Reading the interface of a minibinder against a DUF2867 protein

The starting design is a 65-residue minibinder that lays two helices against a largely helical, nonpolar face of its target, a DUF2867 domain-containing protein from Pseudomonadota.

Target sequence: MDLDRLYLPHWQFSEHHQRLIDAPAAAVLDAVEDLLRFDDPLVRAFLVLREAPGRLAGLLGRRNDLAGRPRFGLHEFTRLERRADQAIAYGLVGRFWRADFALERIADGEHFRCYDQPGVAKLVLCFRCTPSASGTLLHTETRVFCPDRASRLRFTPYWLAIRPVSGLIRRRLLAGIERRLG

Starting design: NKLGVSREELRAMFLRMVRFNVPEIYLGDPQGLSPEEIERKMKAMMAVLEPLVDKTVDEVFAAAQ

The binder's first helix reaches across target residues Phe46, Leu49, Pro53, Ile162 and Val165, while its second follows the target from Pro41 to Leu56. All structures and binding outcomes here come from computation, not experiment. Each variant is compared with the running best, initially the starting design.

We begin with Met17Ala, in the first helix, where the methionine lies against the target's Phe46, Leu49 and Ile162. This edit is predicted to strongly disfavor binding. Alanine reaches only Phe46, and although a few contacts form elsewhere, it probably leaves a hollow in the interface.

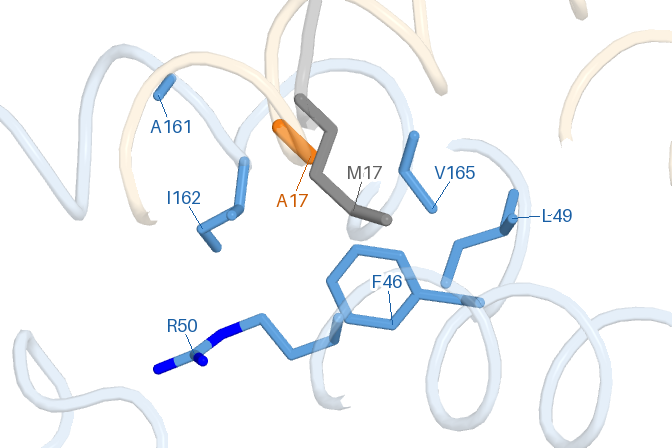
Met17Ala near target Phe46, Leu49 and Ile162, with the old side chain gray, the new one orange and target residues blue. These views use one predicted model apiece and draw its polar contacts as dashes; some don't hold up in repeat predictions, and the text doesn't count them.

Phe14Gln replaces a ring, one turn earlier, that touches the target's Ala45, Leu49 and Val165. Adding it should make binding much weaker, by the prediction. The binder can no longer be placed reliably, plausibly because this greasy patch offers a polar amide few hydrogen-bond partners.

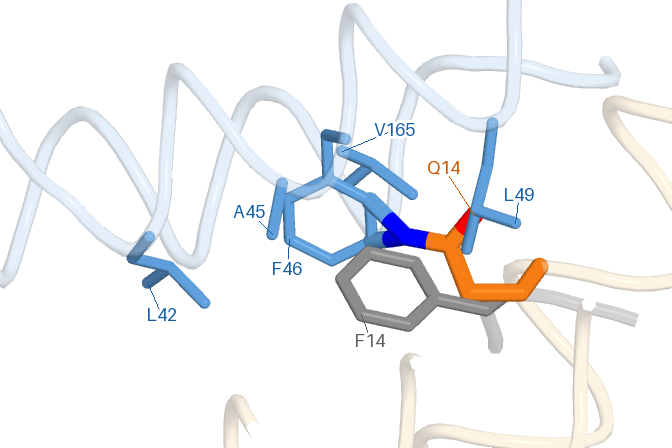
Phe14Gln with target Ala45, Leu49 and Val165.

Leu3Lys changes a residue in the binder's opening loop that rests against target Arg172. Once it is in the sequence, predicted affinity is lower. Lysine finds no lasting contact, and both Met45 and Val60 of the binder lose a contact. Leucine can lie along arginine's hydrocarbon stem, whereas another positive charge is probably repelled.

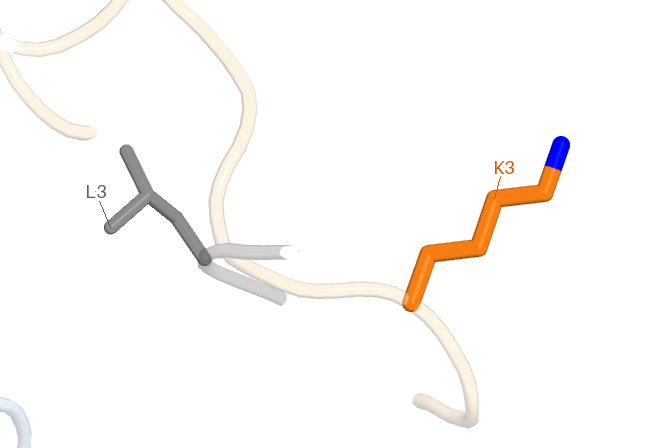
Leu3Lys, with the old binder laid onto the new pose and no target residue close enough to draw.

Thr56Ile sits in the second helix, where threonine touches target Leu49. Its predicted influence on binding is neutral. Isoleucine extends to the target's Ala45 and Val48, but binder Met13 loses target Leu168, so gain and loss may cancel. The edit is not kept.

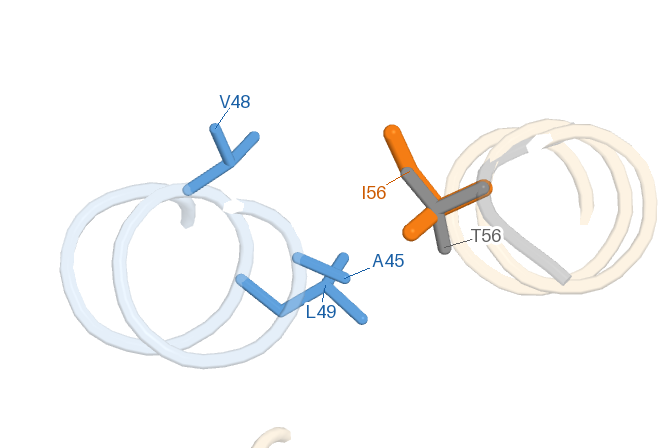
Thr56Ile with target Ala45, Val48 and Leu49.

Val18Leu enlarges a first-helix side chain that also meets target Leu49. Binding is expected to be about the same. Leucine only grazes Leu49, and nearby contacts reshuffle, suggesting that the extra bulk has no useful space to fill. Valine stays.

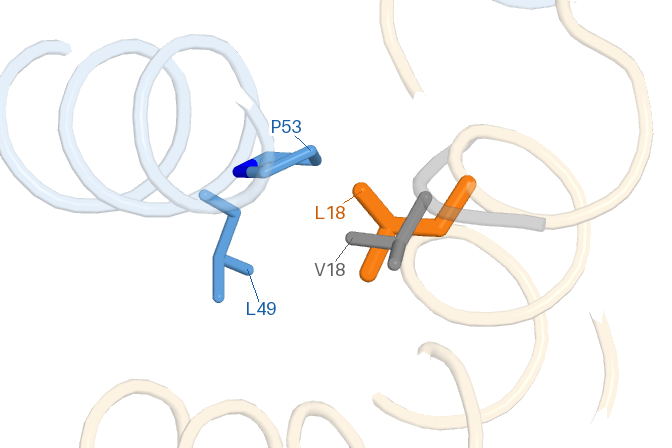
Val18Leu with target Leu49 and Pro53.

Met17Lys returns to the methionine among target Phe46, Leu49 and Ile162. With lysine there, predicted affinity is far lower, and no dependable arrangement of the complex emerges. Lysine has similar reach, but burying its charge among these residues is likely to be costly.

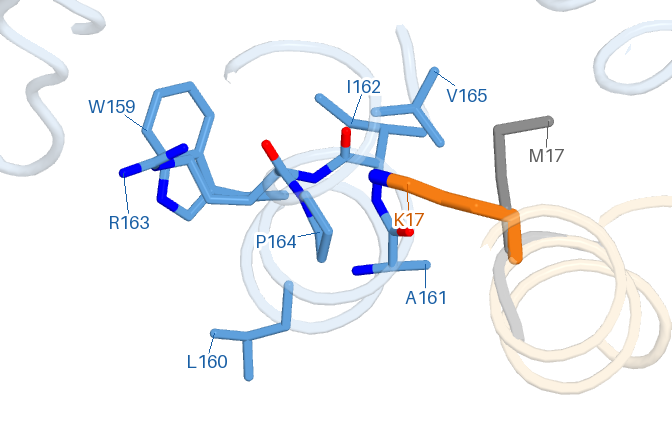
Met17Lys, laid onto the earlier design's pose, with target residues Trp159 through Val165.

Phe14Tyr adds a hydroxyl to the ring contacting target Ala45, Leu49 and Val165. The modelled result strongly disfavors binding, and the binder's position becomes uncertain. As with glutamine, a polar group seems poorly suited to this spot.

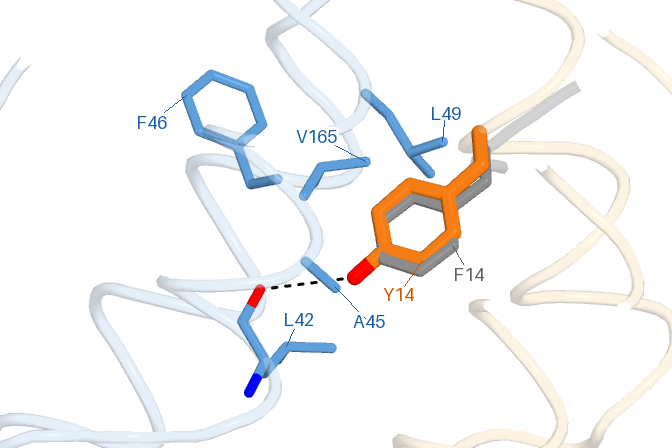
Phe14Tyr with target Ala45, Leu49 and Val165.

Asp29Leu alters the loop between the binder's helices, where aspartate just brushes target Arg62. The prediction is that it should make little difference to binding. Leucine likewise only skims Arg62, so neither side chain seems to contribute much in this design. Aspartate is retained.

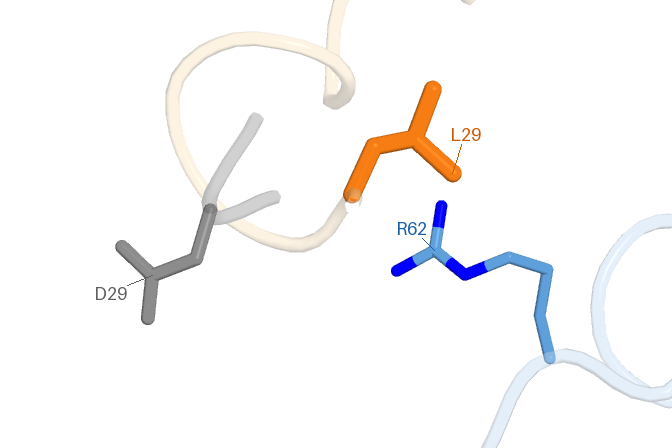
Asp29Leu beside target Arg62, with the old binder laid onto the new pose.

Leu10Lys changes a first-helix residue in only glancing contact with the target's Leu42 and Leu168. Once it is present, computed affinity is far lower, and the binder has no reliable placement. Such light contacts do not explain the size of the loss. Perhaps the leucine supports the binder's own core, or the charge is unwelcome beside the target's leucines.

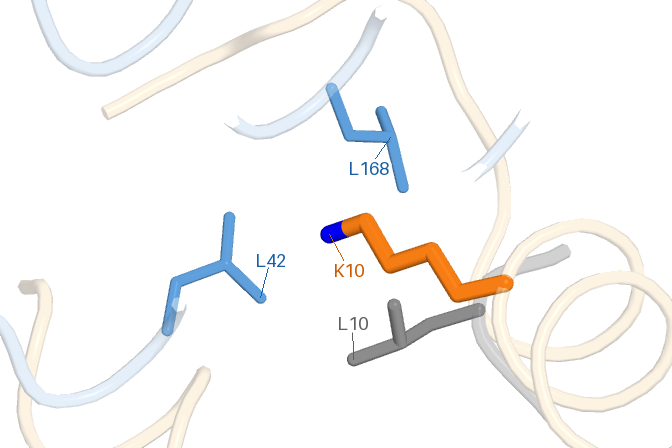
Leu10Lys with target Leu42 and Leu168.

Asn21Phe is in the first helix, where asparagine scarcely reaches the target's Arg50 and Tyr158. This edit is predicted to favor binding. The ring settles against both, as well as target Pro53 and Ala99, and binder Arg16 gains a hydrogen bond to the backbone of target Leu160. A large nonpolar side chain probably fills space that asparagine left open. This variant becomes the running best.

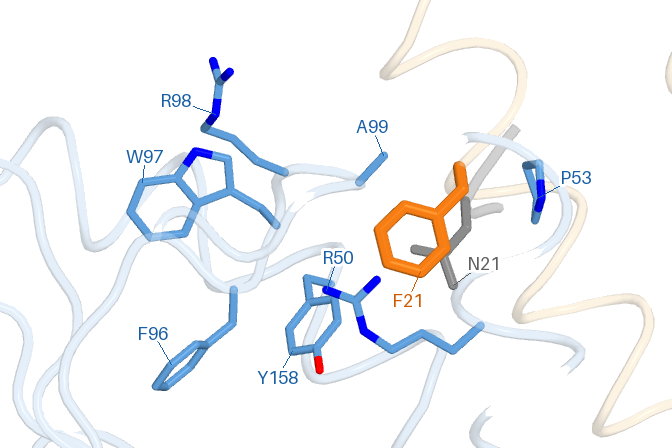
Asn21Phe among target Arg50, Pro53, Ala99 and Tyr158.

Leu33Glu, made with Phe21 in place, changes a connecting-loop residue that has no consistent contact with the target. Adding it is expected to make binding tighter. Glutamate forms a salt bridge with target Arg62, while binder Gly28 gains a backbone hydrogen bond to target Arg154 and binder Met45 reaches target Leu60. The charge pair plausibly anchors the loop. The running best now carries both Asn21Phe and Leu33Glu.

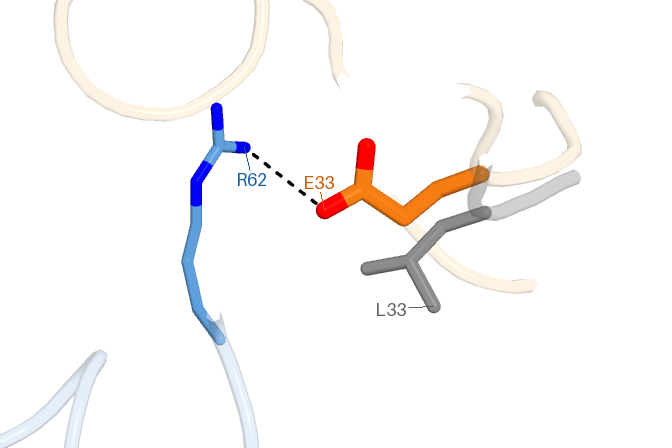
Leu33Glu beside target Arg62.

Phe20Val shrinks a first-helix ring that spans the target's Trp97, Pro157, Tyr158 and Ala161. With valine in the sequence, predicted affinity is essentially unchanged. It keeps Pro157 and Ala161 but loses the aromatic partners. New contacts from binder Met17, Val18 and Phe21 may compensate. Phenylalanine stays.

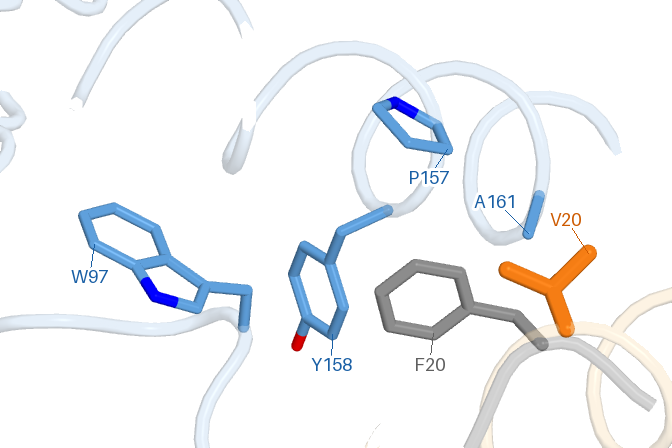
Phe20Val with target Trp97, Pro157, Tyr158 and Ala161.

Thr56Ile is now tried on the current running best, whose threonine touches target Ala45 and Leu49. Its computed effect on binding is neutral. Isoleucine adds target Val48 with nothing lost elsewhere, which suggests that this extra contact is simply worth little. It is not carried forward.

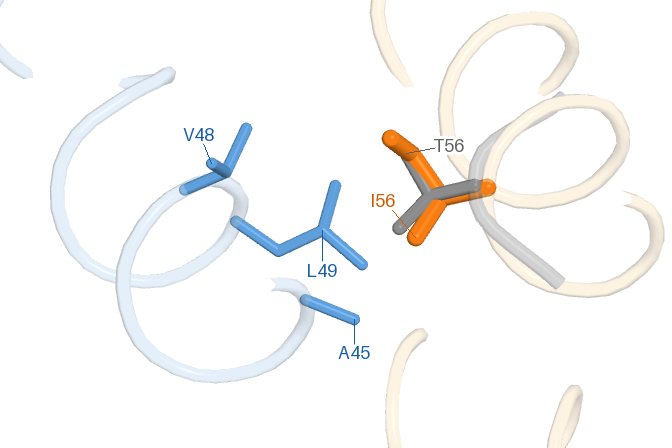
Thr56Ile with target Ala45, Val48 and Leu49.

Glu24Gln removes the charge from a first-helix residue that leans on target Trp97 and forms a salt bridge with target Arg154. Binding is predicted to be about as tight as before. Glutamine holds neither contact, though a few nonpolar contacts appear elsewhere. This salt bridge may be worth little, as is common where water competes for the charges. Glutamate remains.

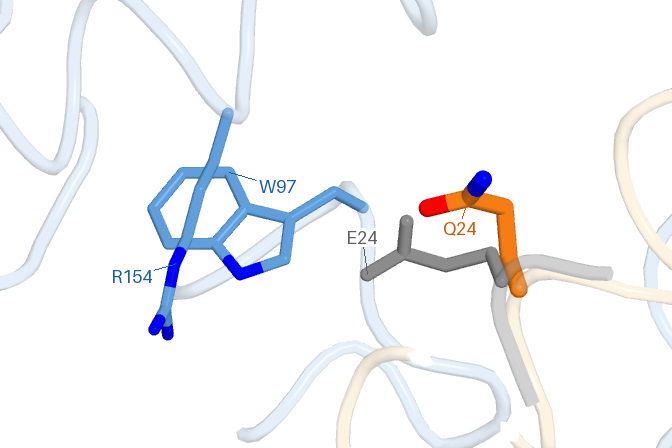
Glu24Gln with target Trp97 and Arg154.

Met17Asp replaces the methionine, which now touches target Arg50 as well as Phe46, Leu49 and Ile162. Once aspartate is there, modelled affinity is lower. It keeps only Ile162 and makes no salt bridge with Arg50, and binder Phe21 loses target Ala99. Taken with alanine and lysine, this suggests the site needs both length and nonpolar character.

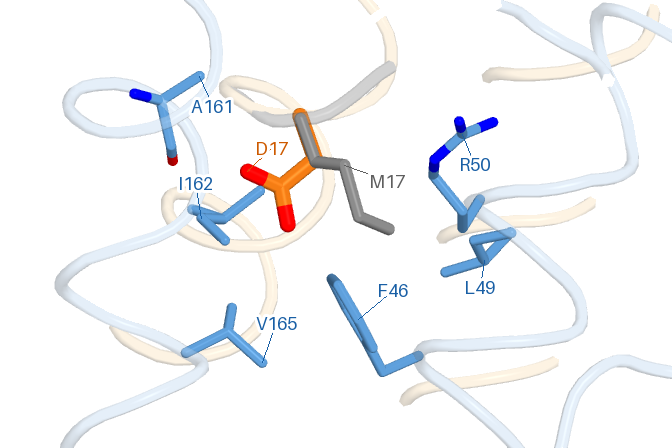
Met17Asp with target Phe46, Leu49, Arg50 and Ile162.

Phe14Tyr is revisited on the current running best, where the ring still meets target Ala45, Leu49 and Val165. It is predicted to disfavor binding, though less severely than before. Tyrosine keeps those contacts, adds target Phe46 and hydrogen-bonds to the backbone of target Leu42, while binder Lys41 loses its hydrogen bond to the backbone of target Leu60. The new bond may not repay the cost of burying a hydroxyl.

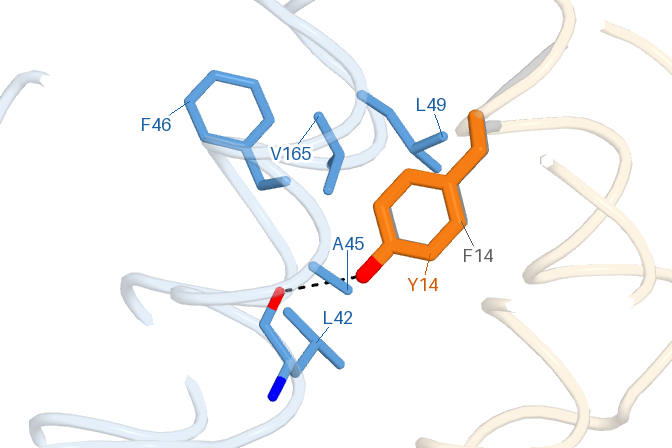
Phe14Tyr with target Leu42, Ala45, Phe46, Leu49 and Val165.

Arg16Phe replaces a first-helix residue that hydrogen-bonds to the backbone of target Leu160 and lies over target Ala161 and Pro164. Adding it should leave predicted binding much the same. The ring retains only Ala161, and neighboring contacts shift, so the arginine's hydrogen bond appears dispensable. The edit is not kept.

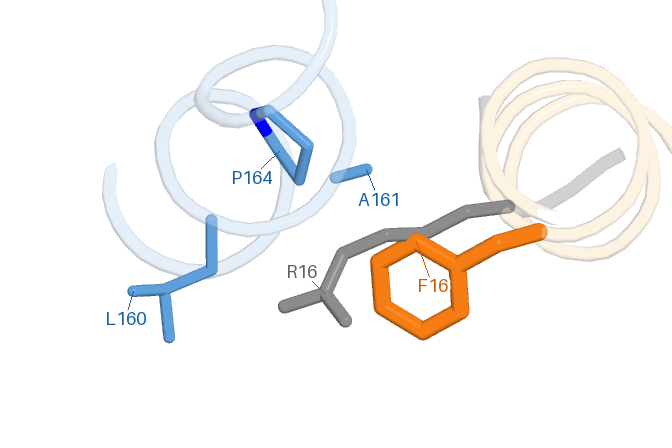
Arg16Phe with target Leu160, Ala161 and Pro164.

The overall best design carries Asn21Phe and Leu33Glu. It is predicted to bind far better than the starting design, and its interface is modelled with confidence.

Final design: NKLGVSREELRAMFLRMVRFFVPEIYLGDPQGESPEEIERKMKAMMAVLEPLVDKTVDEVFAAAQ

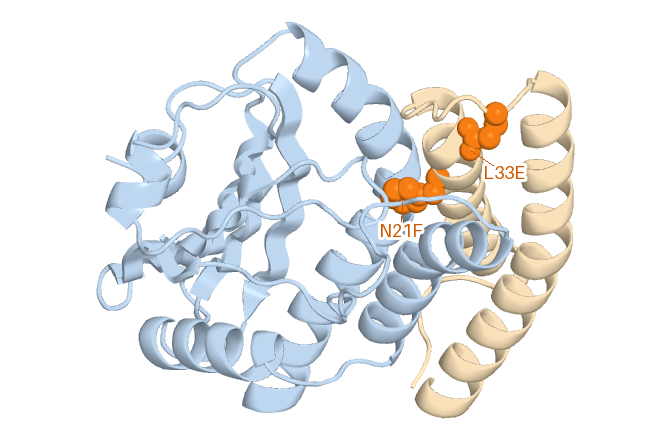
The final complex, with the target pale blue, the binder pale orange and the side chains that differ from the start as orange spheres.

For this target, the predictions favor a nonpolar center on the binder's first helix. That means phenylalanine at 14 against the target's Ala45, Leu49 and Val165, a long uncharged side chain such as methionine at 17 against its Phe46, Leu49 and Ile162, and a ring at 21 among its Arg50, Pro53, Ala99 and Tyr158. In the binder's loops, they favor an acid at 33 to pair with target Arg62, and leucine over lysine at 3, beside target Arg172.

Binder positions 16, 18, 20, 24, 29 and 56 tolerate the edits tried, with no clear predicted gain. The changes to avoid are lysine at 3 or 10, a polar group at 14 even when it finds a hydrogen bond, and a short or charged side chain at 17.